Changing a minibinder against 8-oxo-dGTP diphosphatase

The target was 8-oxo-dGTP diphosphatase from Actinomycetes.

Target sequence: MPEERGQYLAGAFAFVFDQSGRFLLLEERADRRKYMFDLPGGTLQPFEEPIAGLRREVREETGIEIGSVSPLCHLKYDVHDSGQPILVAFYVAQAVSSSVQLSTEHAGHRWITREEYDTNQYTVSLANEETRRLLDTYPHSDFILQ

Starting minibinder: MDLEEFFKAYFKEKGDFDEEELEFAFPFFKEQFESIKKDVEEKGLDLTEEQYKELVDFALKFISANVLKNN

In silico complex, binder last:
Amino acid sequence: MPEERGQYLAGAFAFVFDQSGRFLLLEERADRRKYMFDLPGGTLQPFEEPIAGLRREVREETGIEIGSVSPLCHLKYDVHDSGQPILVAFYVAQAVSSSVQLSTEHAGHRWITREEYDTNQYTVSLANEETRRLLDTYPHSDFILQ
Amino acid sequence: MDLEEFFKAYFKEKGDFDEEELEFAFPFFKEQFESIKKDVEEKGLDLTEEQYKELVDFALKFISANVLKNN
């Protein structure tokens, strides 16, 4: 069980789209058994607003500035590596630029289409059936006009 | 406690949301909380009622920030 005093961590992650309707996956450095990937994002700092934390984490991980960000799309409960419970917020966002400057936290990156995501067995950390359905509700083109 | 009553009480304390606005927003919250409960069950966890209330309160902070910004 996580900490008994209800100390929840918070995280924010996004499907970050480029101008062509591809979204960004980051390749984990962990042992690679198949396609182990992350969405851009991370754990929020204390008192940090979710979208502000999302912008910070994306910039730190990838050098990308995001422009428009959707309303909250989905909340997921998980258990962080620390053993603490975490609520993870998912968003859809538009990148201002698709030029990636990876931090040392990740081994690579890919801009993929929805079709590539559906036809390849990408294992995305923290994602589940509900987060995959966000791509149906928020088609990539809907956020380009922001 | 009824989840809808808890939701409405939480937002009644925060500001001037009328009943119609809360009834419009509640389906999204209900969907999110049902998904969170499924996540808890899939982890094999058995939260106490107090732990669920803490989880609901924390989730509402995420939702209230997004509801207010969209209106």

All structures and changes in binding described here were predicted by a computer model, and none was measured.

The first step made two changes in the binder's second helix, Q32L and V40W. Q32 had hydrogen-bonded to the target's H74 and the backbone of its L75, while V40 lay against the target's Y77. Predicted affinity was far lower, and the starting sequence remained the working design. The variant could not be placed reliably on the target. Leucine's side chain cannot form hydrogen bonds and tryptophan may have been too bulky, so either could have been responsible.

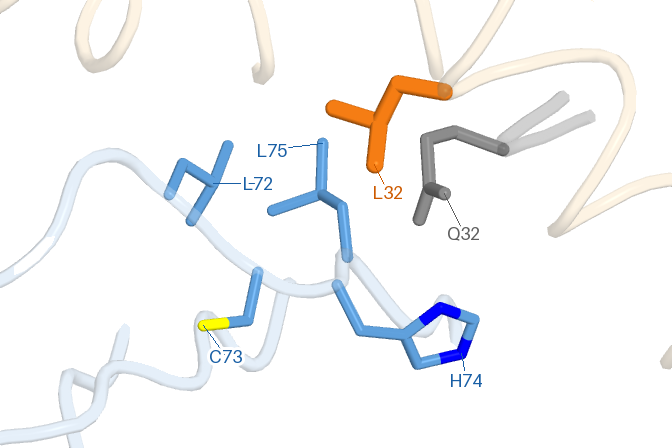
Q32L near target residues L72, C73, H74 and L75, with the old side chain gray, the new one orange and the target's residues blue. Throughout, dashed lines are the polar contacts of just the one model drawn; a bond that most other predictions lack is treated as absent in the text.

Next came K43H and F58L. The binder's K43 had formed a salt bridge with the target's D78, and F58, in the third helix, had rested on the target's Y8, L9 and L87. The pair was predicted to boost binding and was carried forward. H43 hydrogen-bonded to D78 and also touched Y77 and V79, while L58 met A10 and L87. The binder's Q51 and E54 gained contact with the target's Y8, although its E31 lost a salt bridge to R133. The smaller leucine perhaps let the helix settle more comfortably.

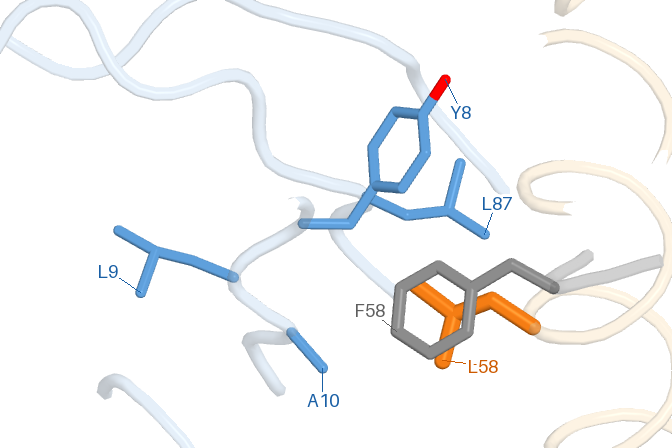
F58L with target residues Y8, L9, A10 and L87.

Step three combined E54F, L58K and I63R in the third helix. E54 had leaned on the target's Y8, L58 had touched A10 and L87, and I63 had only grazed L72. This variant was expected to be a much weaker binder and was dropped. It had no dependable pose. Burying a charged lysine among nonpolar side chains was a plausible cause, though the other two changes may have contributed.

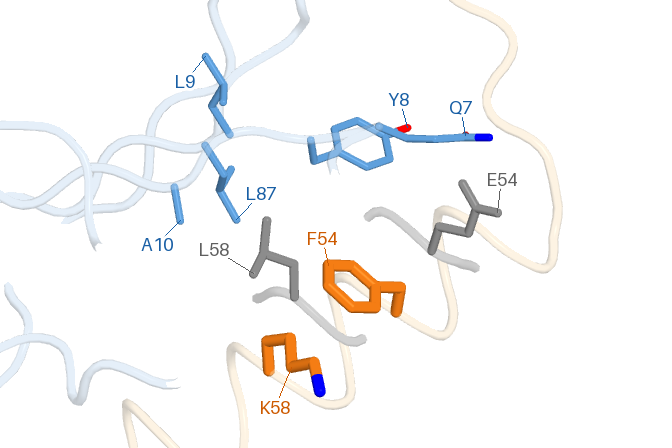
L58K and E54F, laid onto the earlier design's pose, with target residues Q7, Y8, L9, A10 and L87.

E54D alone then shortened the binder's glutamate beside the target's Y8. Predicted affinity was essentially unchanged, so the working design kept E54. Aspartate still reached Y8, suggesting that this contact did not need the longer side chain.

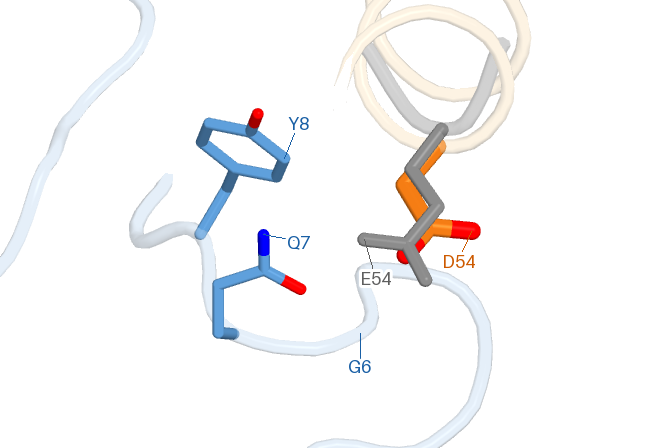
E54D with target residues G6, Q7 and Y8.

The fifth step paired I36V with Q51F. In the second helix, I36 had sat against the target's L75 and L87, and in the third, Q51 had shared a backbone hydrogen bond with Y8. Together the changes were predicted to be severely damaging, and neither was kept. No convincing complex emerged. Valine may have underfilled the nonpolar patch, or phenylalanine may have disturbed the approach to Y8.

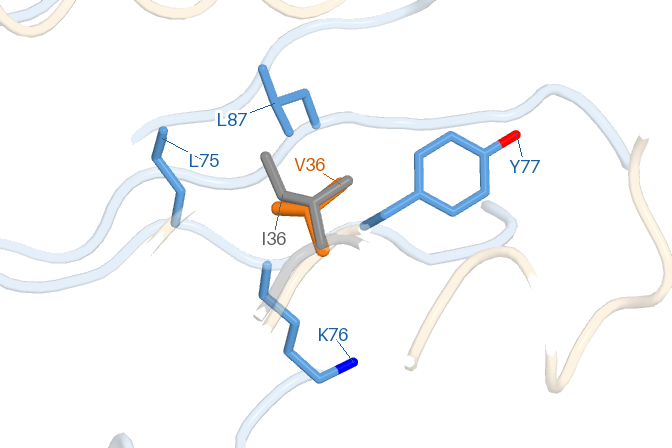
I36V with target residues L75, K76, Y77 and L87.

D39N, Q51L and F62L followed. The binder's D39 had touched the target's Y77 and hydrogen-bonded to its backbone, Q51 had its bond to Y8, and F62 had nestled among A10, L44, P50, L75, L87 and A89. Predicted affinity was much lower, and the working design stood. N39 preserved the contacts with Y77, but L51 had no lasting contact and L62 reached only L87. Losing the ring that filled this hydrophobic pocket seemed the likeliest cause, although F62L was not tested alone.

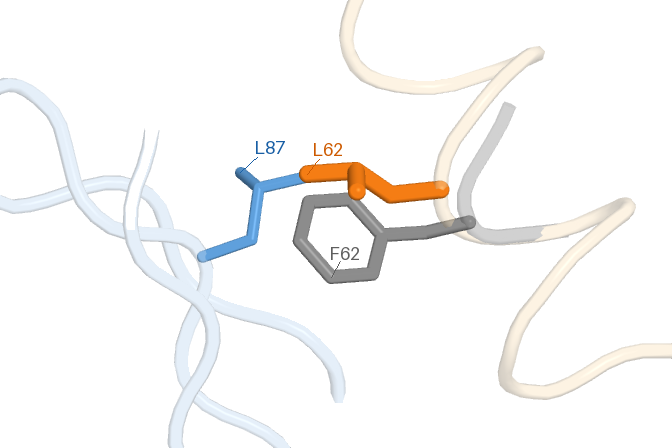
F62L with target residue L87, the old binder laid onto the new pose.

Step seven was N66S, toward the end of the third helix. N66 had touched the target's P71 and L72 and hydrogen-bonded to the L72 backbone. The change was predicted to be advantageous and joined the working design. Serine gave up P71 but kept both the hydrogen bond and the packing with L72. A smaller polar group probably made the same bond with less crowding.

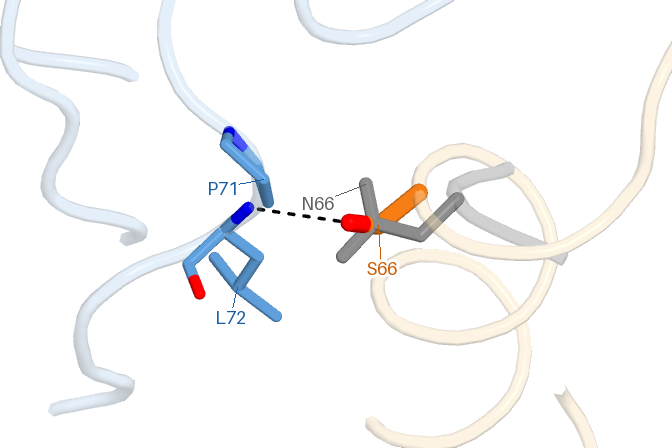
N66S with target residues P71 and L72.

With S66 in place, E54D was tried again at the binder position resting on the target's Y8. It was predicted to be tolerated, with no real gain, and was not adopted. As before, aspartate maintained the contact, so the two acids appeared interchangeable.

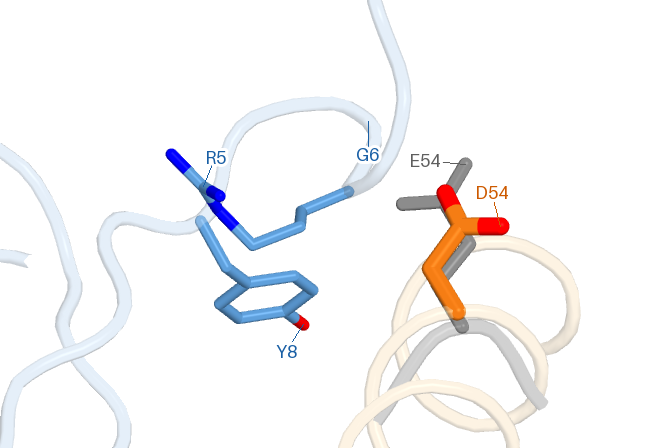
E54D with target residues R5, G6 and Y8.

The ninth step introduced M1L at the binder's N-terminus, F11M in its first helix and A25I in its second. None of the old residues had consistently touched the target. The variant was expected to bind about as well as the working design and was set aside. The new residues also stayed off the interface, which probably explained their neutrality. A new contact between the binder's K69 and the target's I51 brought no evident benefit.

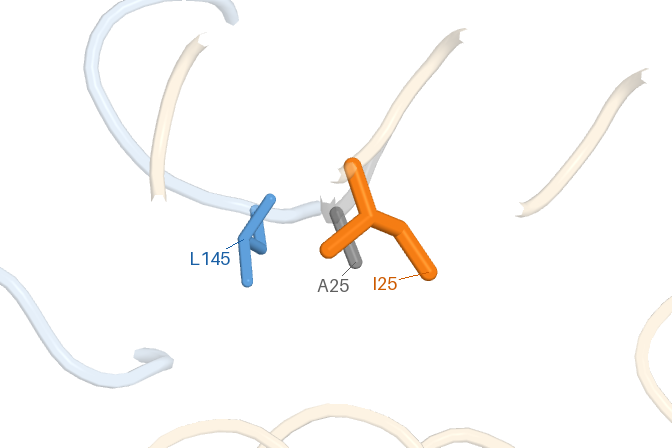
A25I with target residue L145.

K61Q then replaced a third-helix lysine that had no stable contact with the target. Predicted affinity stayed about level, and K61 was retained. The glutamine touched the target's P2 and hydrogen-bonded to the backbone of E3. Meanwhile the binder's L58 gained contact with R5, and S66 stopped packing against L72. The gains and the loss may have canceled, or contacts with a presumably flexible terminus may have been worth little.

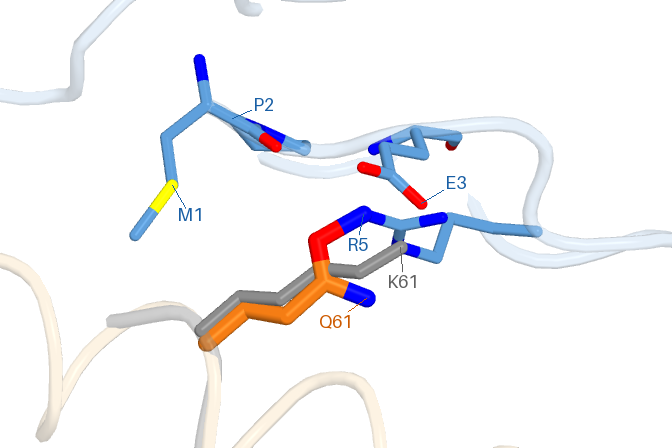
K61Q with target residues M1, P2, E3 and R5.

Step eleven brought together D39E, E54S and S66L. The binder's D39 and S66 had hydrogen-bonded to the target's backbone at Y77 and L72 respectively, and E54 had lain against Y8. The set was predicted to diminish binding sharply and was discarded. The binder shifted, and although E39 kept the bond to Y77, S54 only brushed Y8 and L66 hardly reached P71. The binder's H43 also lost its hold on D78. Leucine's inability to replace the serine hydrogen bond offered one explanation, but the lengthened acid or shortened residue 54 could also have displaced the helices.

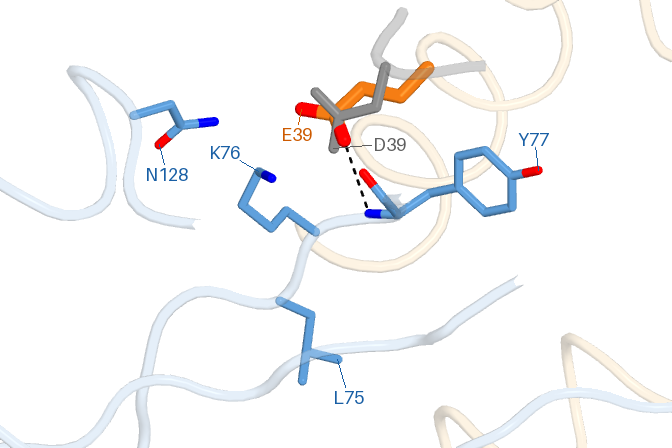
D39E with target residues L75, K76, Y77 and N128.

D39M was tested by itself, replacing the aspartate that bonded to the target's Y77 backbone. Predicted affinity was drastically lower, so D39 stayed. The model found no trustworthy pose. Methionine lacks the oxygen with which aspartate, asparagine and glutamate had all presumably accepted that hydrogen bond, which suggested that the bond was an important anchor.

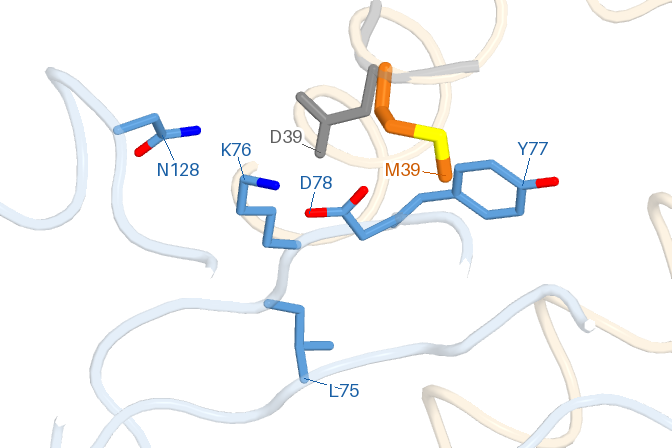
D39M, laid onto the earlier design's pose, with target residues L75, K76, Y77, D78 and N128.

In step thirteen, H43K restored the original lysine where histidine had touched the target's Y77, D78 and V79 and hydrogen-bonded to D78. The reversal was predicted to leave binding much the same, and the working design kept H43. Lysine touched the same residues and formed a salt bridge with D78. Either side chain apparently suited this acid, hinting that the gain in step two had owed more to F58L.

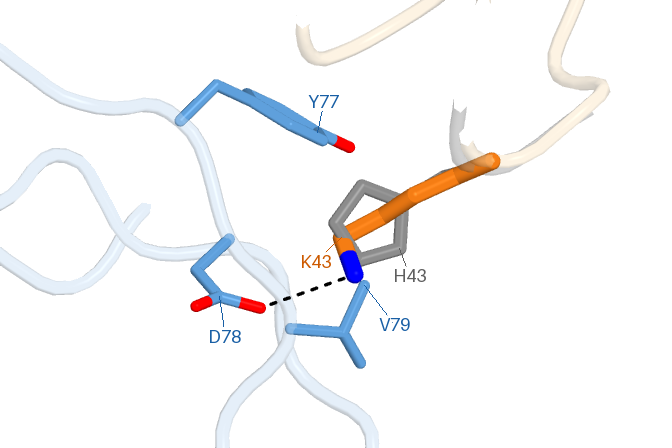
H43K with target residues Y77, D78 and V79.

Q32E, L45F and I63S came next. The binder's Q32 had bonded to the target's H74 and L75, L45 had reached Y77 from the loop after the second helix, and I63 had just skimmed L72. The result was expected to be a weaker binder and was not kept. E32 preserved the hydrogen bonds, but the pose moved, and F45 and S63 made only glancing contacts. The binder's L55 lost Y77 and its S66 lost L72. These losses probably outweighed new contacts from I36 to Y77 and from K61 to E49 and P50.

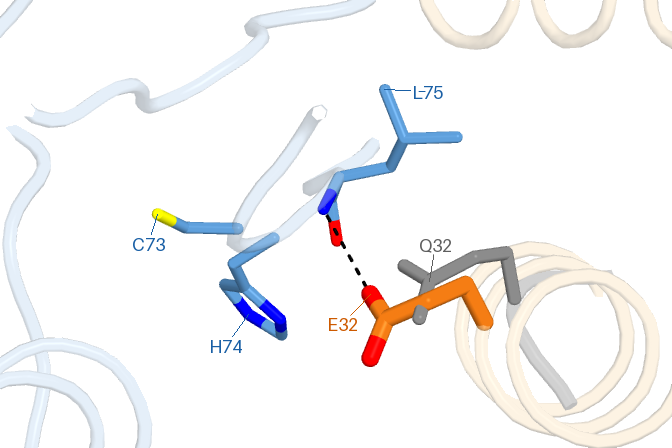
Q32E with target residues C73, H74 and L75.

Step fifteen was H43D, at the binder histidine that hydrogen-bonded to the target's D78. This was predicted to diminish binding, and H43 remained. The aspartate lost the packing and the hydrogen bond and placed a negative charge near D78. Repulsion was a likely reason, consistent with histidine and lysine both having fared better.

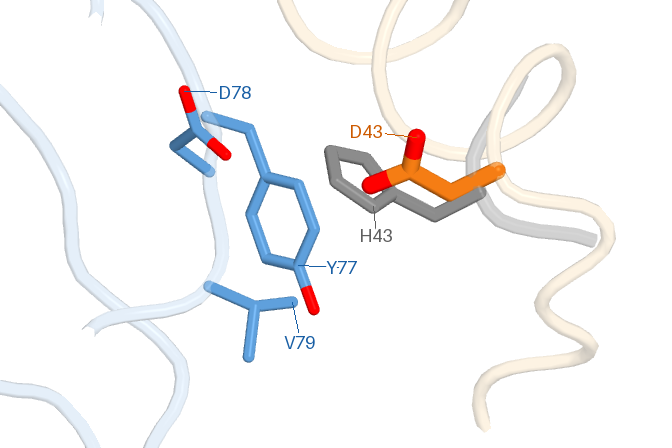
H43D with target residues Y77, D78 and V79.

E54D, V56G and K61Q were then combined in the third helix. E54 had touched the target's Y8, whereas V56 and K61 had no persistent contacts. Predicted affinity was higher, and all three entered the working design. D54 stayed on Y8, Q61 touched the target's M1, G56 remained off the interface, and the binder's I36 lost contact with L75. These contacts did not explain the gain. E54D and K61Q had each been neutral alone, so V56G or the combination may have mattered, but the glycine was never tested separately.

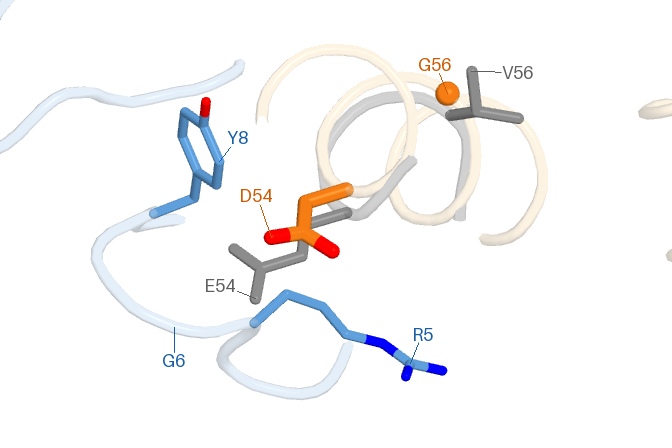
E54D and V56G with target residues R5, G6 and Y8.

That variant was the best overall. It carried K43H, E54D, V56G, F58L, K61Q and N66S, had a confidently modelled interface, and was expected to be a much stronger binder than the starting design.

Final sequence: MDLEEFFKAYFKEKGDFDEEELEFAFPFFKEQFESIKKDVEEHGLDLTEEQYKDLGDLALQFISASVLKNN

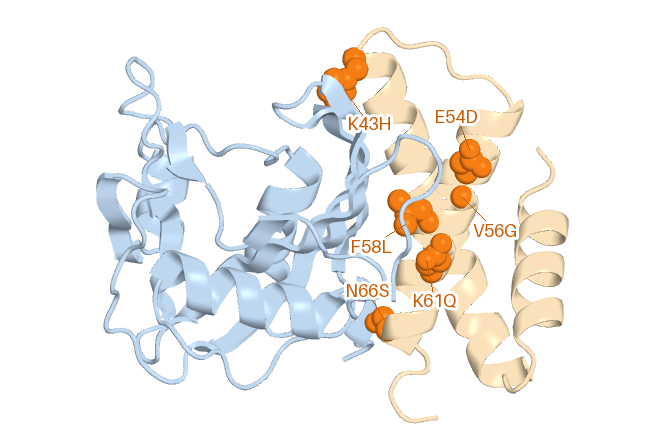
The whole final complex, with the target pale blue, the binder pale orange and side chains differing from the start as orange spheres.

Overall, the predictions favored a hydrophobic center bordered by polar links to the target's L72 to V79 stretch. At the center, the binder's F62 filled the pocket around the target's A10, L75, L87 and A89, with L58 and I36 alongside. Along the border, the favored residues were a hydrogen-bonding glutamine at binder position 32 for H74 and L75, aspartate at 39 for the Y77 backbone, histidine or lysine at 43 for D78, and a small serine at 66 for the L72 backbone. Either acid served at 54, beside the target's Y8.

The clearest things to avoid, by these predictions, were a nonpolar residue at binder position 39 and a negative charge at 43. Evidence from combined changes also argued, less firmly, against leucine at 32 or 66, smaller side chains at 36 or 62, a charge at 58, and bulky rings at 40 or 45 beside the target's Y77.